# Substitutions in a minibinder designed against a putative nickel-responsive regulator

The target was a putative nickel-responsive regulator from the Terrabacteria group.

Target sequence: MALERFGVSMDGELLARFDELVQRQGFPNRSEALRDLVRSALVAADWLDDAAQVLGIISLVYDHHQRDLVQQLLALQHDSGAEVICTTHVHLDHRYCLEVLLARGQAADVRQLAQRLHALRGIARGELSMSPVSASGSHRRRADEEPATAHTHAHQHS

Starting binder sequence: SSSRGTKMKNSDDIIVEIIFFSDDGENRFSIYVYIRDGDKWKLIALFFRFPFKLPEDDDDPKVDIRIR

All structures and binding effects described here were computed, and none was measured.

Mutant 1. Pro61Leu with Arg66Lys was favored by the calculation over the starting binder. Binder Pro61, in a loop, had no stable target contact, and leucine only grazed target His91 and Leu92. Lysine, in the fifth strand, kept arginine's backbone hydrogen bond to target Thr87. Elsewhere, binder Ala45 gained a backbone hydrogen bond to target Ser129. Neither substitution could be credited alone, and both entered the parent sequence, the best design so far.

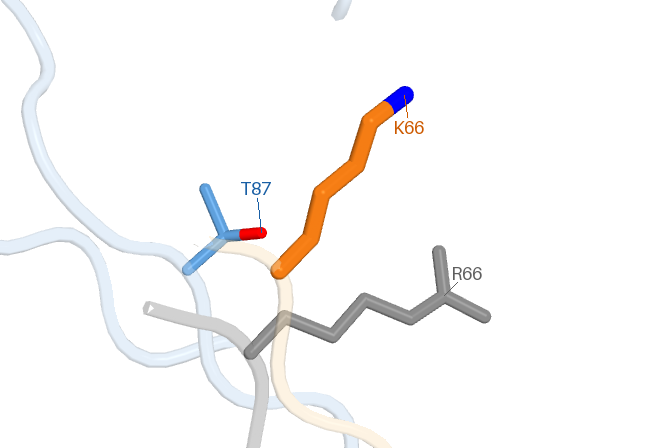
Arg66Lys beside target Thr87, with the old side chain in gray, the new one in orange and the target in blue. The close-ups each come from a single predicted structure, whose polar contacts are dashed; the text counts only contacts that most of the models share.

Mutant 2. Ile15Phe was predicted to bind more weakly than the parent sequence and was dropped. In the binder's second strand, isoleucine had lightly touched target Pro147, whereas phenylalanine found no steady partner. The binder shifted, and its Ala45 lost the bond to target Ser129, suggesting that the larger ring disturbed the fit indirectly.

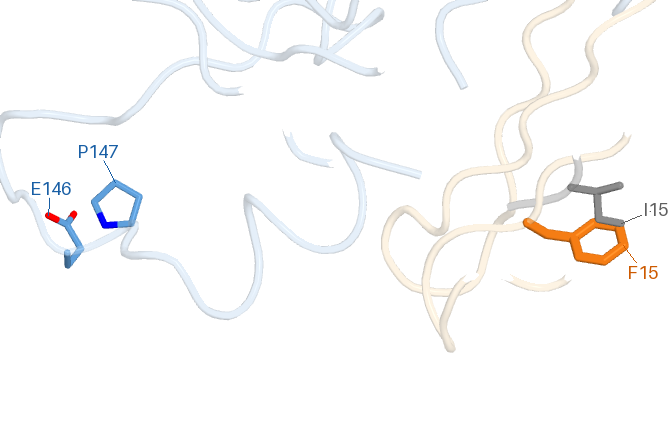
Ile15Phe with target Glu146 and Pro147.

Mutant 3. Ile14Leu, Lys62Pro and Asp64Glu together increased predicted affinity and were carried forward. In the second strand, leucine kept isoleucine's contact with target Leu102 and also reached Cys86. Binder positions 62 and 64 retained their backbone hydrogen bonds to target His91 and His89, respectively; proline can still accept such a bond and may have stiffened its loop. The pose changed, bringing binder Phe47 against target Ser59 and Val100. The individual contributions were not resolved.

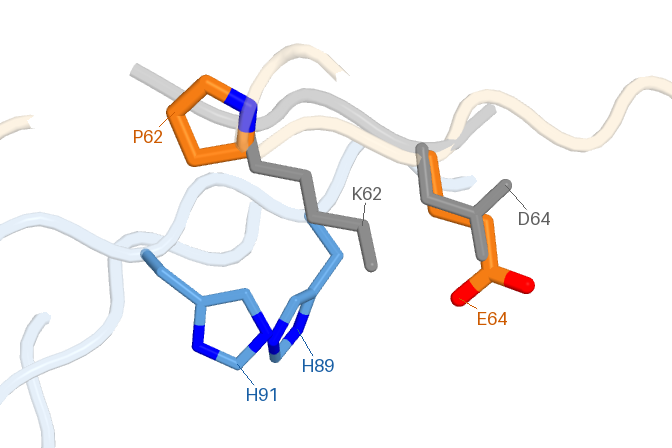
Lys62Pro and Asp64Glu with target His89 and His91.

Mutant 4. Asn10Val was predicted to be advantageous and joined the parent sequence. Asparagine, in the first strand, had made no lasting contact, while valine packed against target Cys86, which binder Leu14 and Ile67 left. A nonpolar, strand-favoring side chain plausibly suited this spot better than an amide. The accompanying shift also placed binder Ile15, Tyr34 and Trp41 against target Pro147.

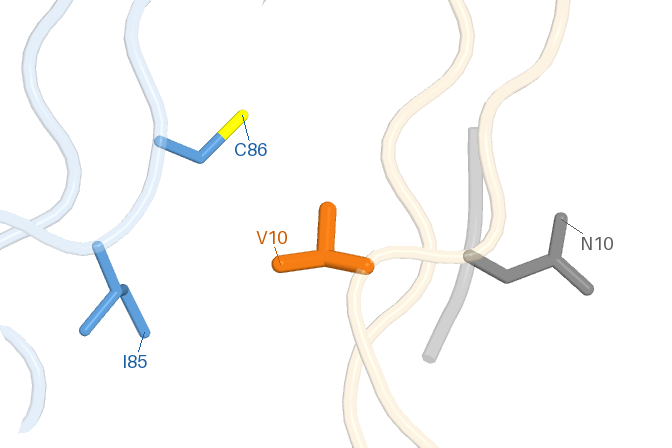
Asn10Val with target Ile85 and Cys86, the old binder superimposed on the new pose.

Mutant 5. Arg49Asn with Ile65Thr was far less likely to bind, by the model, and was discarded. Binder Arg49, in the fourth strand, had formed a salt bridge with target Glu13, and binder Ile65, in the fifth, had rested against target Thr88. The mutant could not be placed reliably, so its contacts were unknown. Loss of the charge, of the nonpolar surface, or of both could have been responsible.

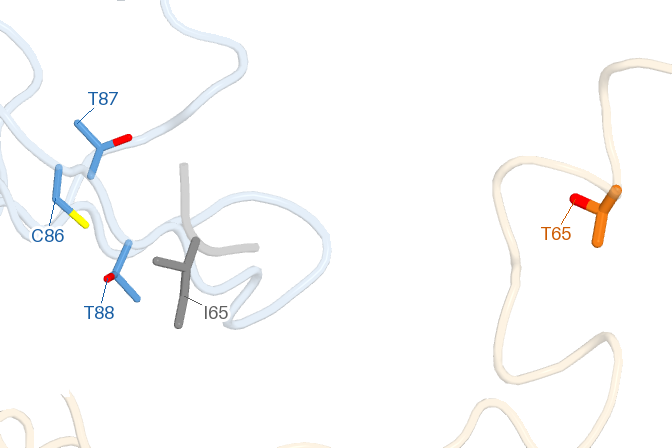
Ile65Thr with target Cys86, Thr87 and Thr88, the mutant superimposed on the earlier design's pose.

Mutant 6. Thr6Ile with Tyr34Trp was predicted to bind more tightly, and the pair was adopted. Binder position 6 had no steady target contact before or after. In the third strand, tyrosine had hydrogen-bonded to target Arg24 and contacted Pro147; tryptophan gave up that bond but lay against Arg24, Pro147 and Thr149. Its broader ring may have suited the arginine and proline surfaces, although it was not tested alone. In the adjusted pose, binder Ile18 reached target Thr88, while binder Glu17 lost a salt bridge to target Arg24.

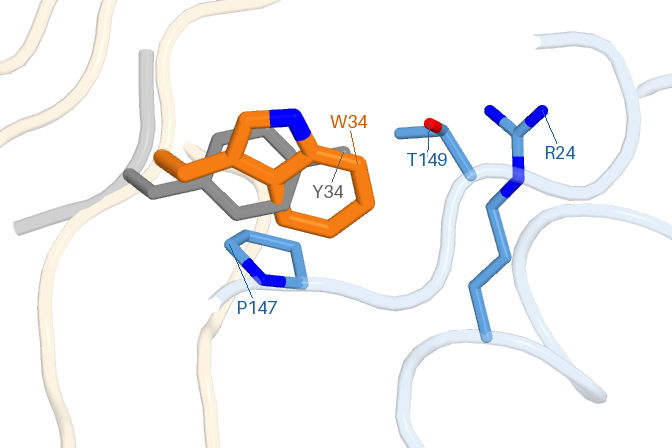
Tyr34Trp with target Arg24, Pro147 and Thr149.

Mutant 7. Val16Leu with Ile65Thr was strongly disfavored by the calculation, and the parent sequence stood. Binder Val16, in the second strand, had brushed target Cys86, Thr88 and Leu102; leucine brushed only Thr88. Threonine replaced isoleucine's light contacts with a hydrogen bond to target Thr88. The binder moved, and its Ala45 and Phe47 left target Ile57. Either extra bulk at 16 or polarity at 65 might have unsettled the packing.

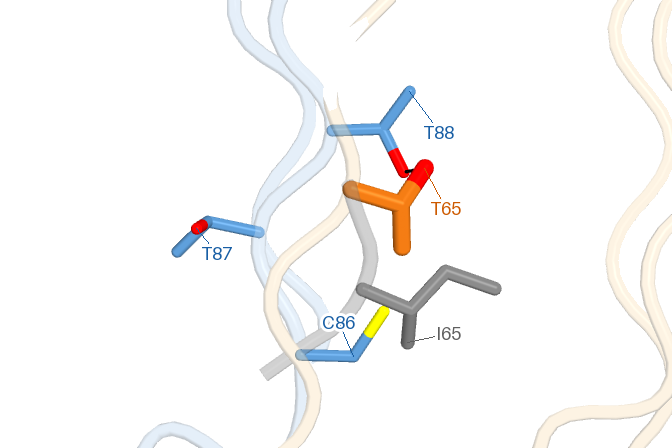
Ile65Thr with target Cys86, Thr87 and Thr88.

Mutant 8. Ile35Phe decreased predicted affinity and was not kept. Isoleucine, in the third strand, had no consistent target contact, whereas phenylalanine packed against target Leu55, Ser131 and Val133. However, binder Leu14 lost target Leu55 and binder Ile44 lost target Ser131 as the pose changed. The ring appeared to displace existing contacts rather than fill a vacancy.

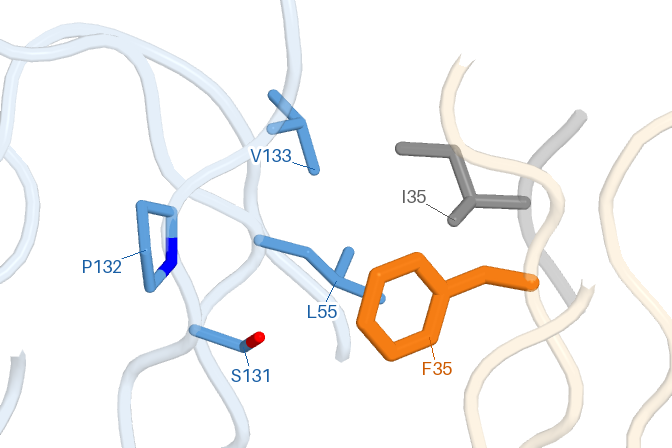
Ile35Phe with target Leu55, Ser131, Pro132 and Val133.

Mutant 9. Ile44Leu with Asp60Pro was predicted to be severely damaging and was rejected. In the fourth strand, leucine kept isoleucine's contact with target Ser131 but exchanged Ile57 for Leu55. Binder loop position 60 had no steady target contact with either residue. The binder shifted, and its Lys53 lost a backbone hydrogen bond to target Leu92. Altered branching at 44 and a constrained loop were both possible causes.

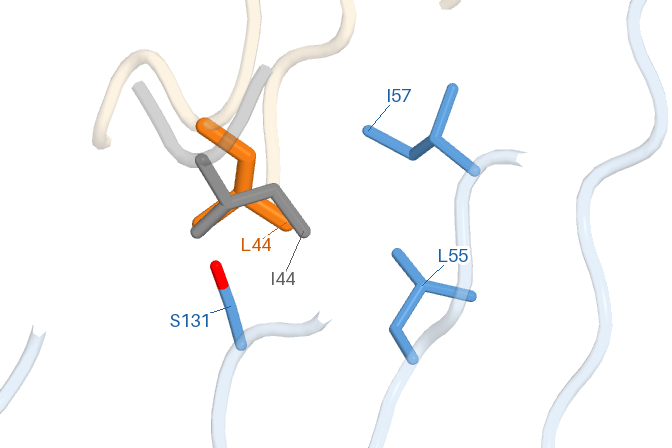
Ile44Leu with target Leu55, Ile57 and Ser131.

Mutant 10. Met8Ile was predicted to be tolerated, with essentially no change, and the parent sequence was retained. Neither side chain at this first-strand position engaged the target steadily, which probably explained the indifference. Binder Ile18 lost its contact with target Thr88 at no evident cost.

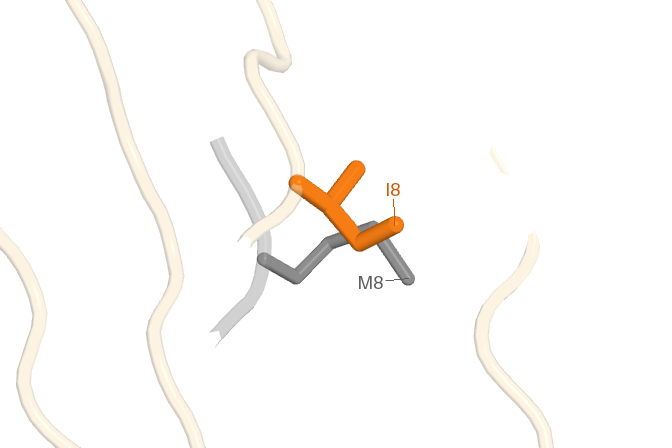
Met8Ile, with no target residue near enough to be drawn.

Mutant 11. Gly5Val, Phe21Glu and Ile65Thr together were predicted to bind more weakly and were set aside. Binder position 5 remained without a stable contact. In the second strand, glutamate formed a salt bridge with target Arg17 where phenylalanine had no partner, and binder Thr65 again hydrogen-bonded to target Thr88. These polar gains apparently did not offset nonpolar losses in the shifted pose, including binder Leu14 from target Leu55 and binder Phe29 from target Val90.

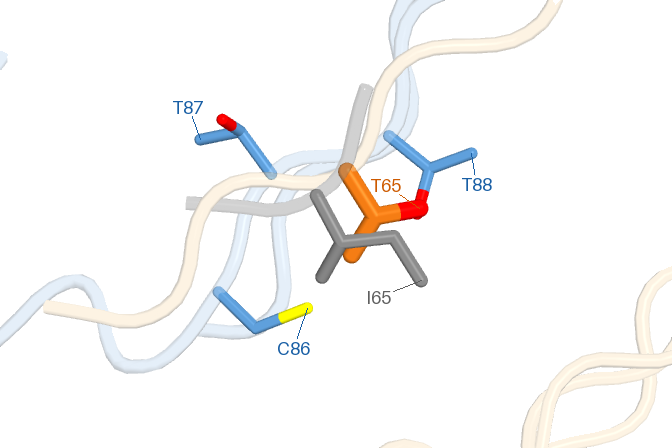
Ile65Thr with target Cys86, Thr87 and Thr88.

Mutant 12. Phe21Asn with Pro62Asn sharply decreased predicted affinity, and neither was kept. Binder Asn21 gained only a glancing contact with target Glu13, while binder Asn62 preserved proline's backbone hydrogen bond and packing with target His91. These local contacts did not explain the decline. The pose moved, however, separating binder Phe29 from target Val90 and bringing binder Lys7 near the like-charged target Arg24.

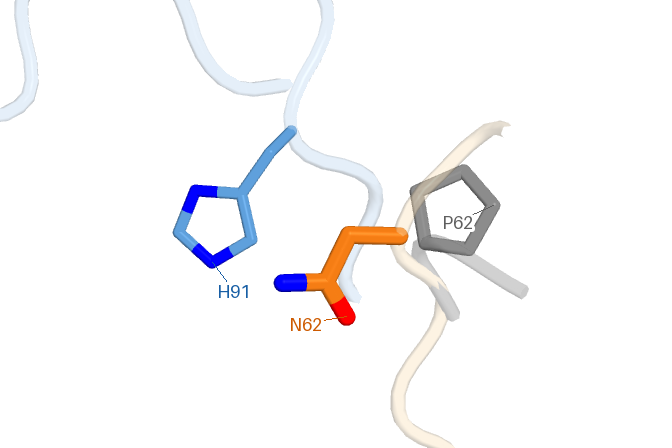
Pro62Asn with target His91.

Mutant 13. Arg36Asp with Glu64Leu was disfavored by the calculation and went no further. In the third strand, arginine had barely reached target Ala143, whereas aspartate formed a salt bridge with target Arg141. Binder Leu64 kept glutamate's backbone bond to target His89. The binder repositioned, and its Ala45 and Phe47 lost target Ile57, a loss that may have outweighed the new charge pairing.

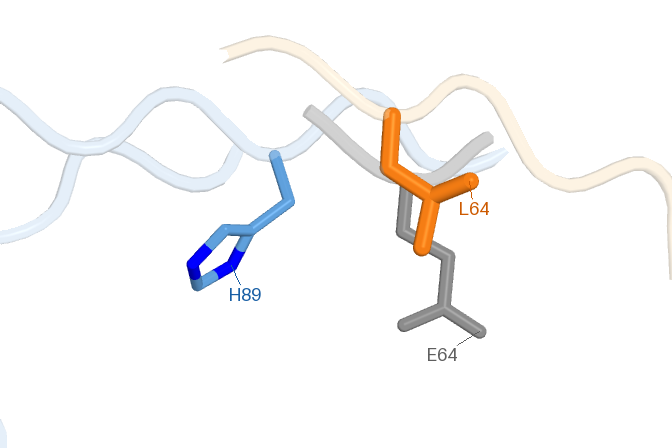
Glu64Leu with target His89.

Mutant 14. Ile44Leu alone was predicted to bind much more weakly and was rejected. Leucine contacted target Ile57 and Ser131, as isoleucine had, but the pose shifted and binder Ala45 and Phe47 left target Ile57. Because these side chains are isomers, shape or strand preference was the likely cause. This substitution could by itself have accounted for the result of mutant 9.

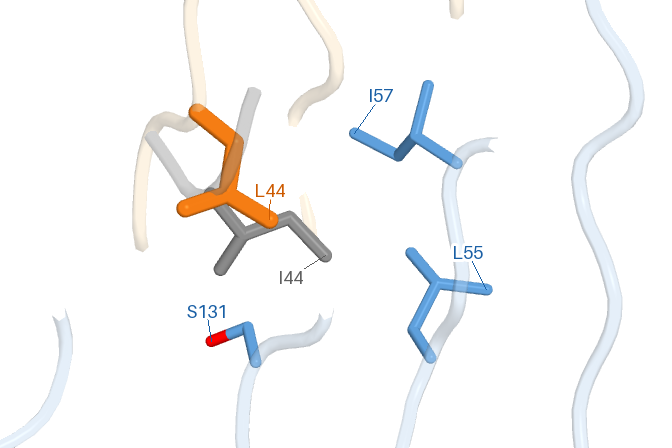
Ile44Leu with target Leu55, Ile57 and Ser131.

Mutant 15. Ala45Asn was predicted to be highly damaging, leaving the parent sequence unchanged. Binder Ala45, in the fourth strand, had sat against target Ile57, and the mutant yielded no dependable pose. A larger, polar amide probably could not be accommodated where a methyl group had met a hydrophobic surface.

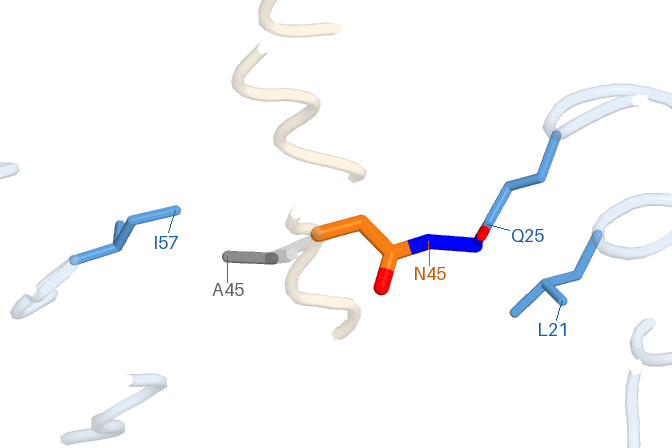
Ala45Asn with target Leu21, Gln25 and Ile57.

Mutant 16. Phe29Trp with Ile65Thr was much less likely to bind, by the model, and was discarded. In the third strand, tryptophan kept phenylalanine's contacts with target Leu92 and Leu98 but traded Val90 for Val61. Binder Thr65 once more bonded to target Thr88, while the displaced binder lost contacts from its Leu14, Ile18 and Ala45. Every mutant containing Ile65Thr had fared worse, which cast suspicion on it without isolating its effect.

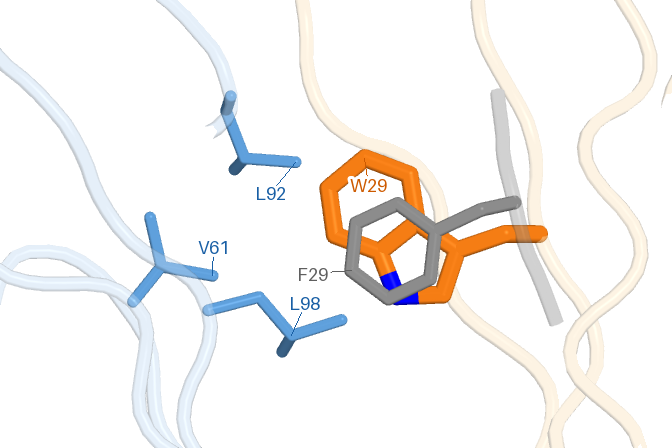
Phe29Trp with target Val61, Leu92 and Leu98, the old binder superimposed on the new pose.

Mutant 17. Val16Met greatly decreased predicted affinity and was not adopted. Methionine grazed target Cys86, Thr88 and Leu102 just as valine had, but the binder moved, and its Ala45 and Phe47 lost target Ile57. Together with mutant 7, this suggested that position 16 suited a compact, beta-branched residue better than a longer one.

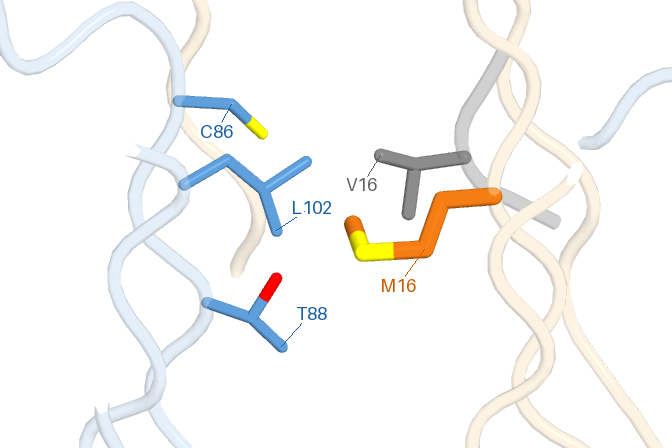
Val16Met with target Cys86, Thr88 and Leu102.

The best design was mutant 6, which carried Thr6Ile, Asn10Val, Ile14Leu, Tyr34Trp, Pro61Leu, Lys62Pro, Asp64Glu and Arg66Lys. It was predicted to bind far more tightly than the starting binder, and its interface was modelled with confidence.

Final binder sequence: SSSRGIKMKVSDDLIVEIIFFSDDGENRFSIYVWIRDGDKWKLIALFFRFPFKLPEDDDDLPVEIKIR

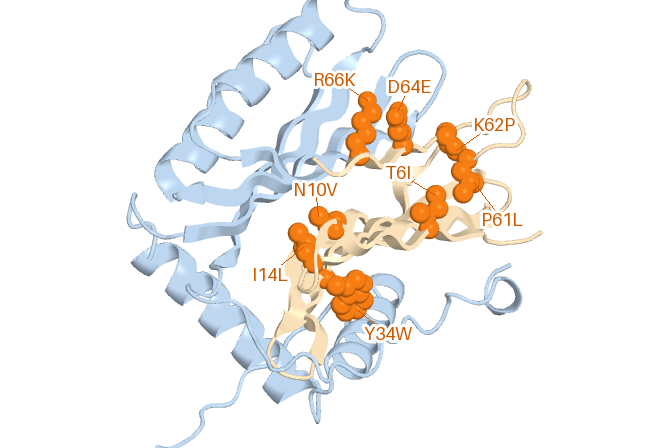
The final complex, with the target in pale blue, the binder in pale orange and side chains that differ from the start as orange spheres.

Overall, the predictions favored a binder that paired with a target strand and covered the adjoining hydrophobic surface. Binder Pro62, Glu64, Lys66 and Arg68 made backbone hydrogen bonds to target His91, His89, Thr87 and Ile85, respectively, and the bonds at 62, 64 and 66 survived changes of side chain. The favored packing placed small binder residues, Val10 and Ala45, against target Cys86 and Ile57, with binder Leu14 on target Leu55 and Leu102 and binder Ile44 on target Ile57 and Ser131. Aromatic residues completed the modelled interface: binder Phe29 on target Val90, Leu92 and Leu98, binder Phe47 on target Ile57, Ser59 and Val100, and binder Trp34 on target Arg24 and Pro147.

The predictions disfavored phenylalanine at binder positions 15 and 35, a longer side chain at 16, leucine at 44 and asparagine at 45. Less certainly, they disfavored threonine at 65 and polar replacements for Phe21, which were tested only in combinations. New salt bridges or side-chain hydrogen bonds did not rescue mutants that lost established packing, and the calculation generally favored keeping the close nonpolar fit around target Leu55, Ile57 and Val90.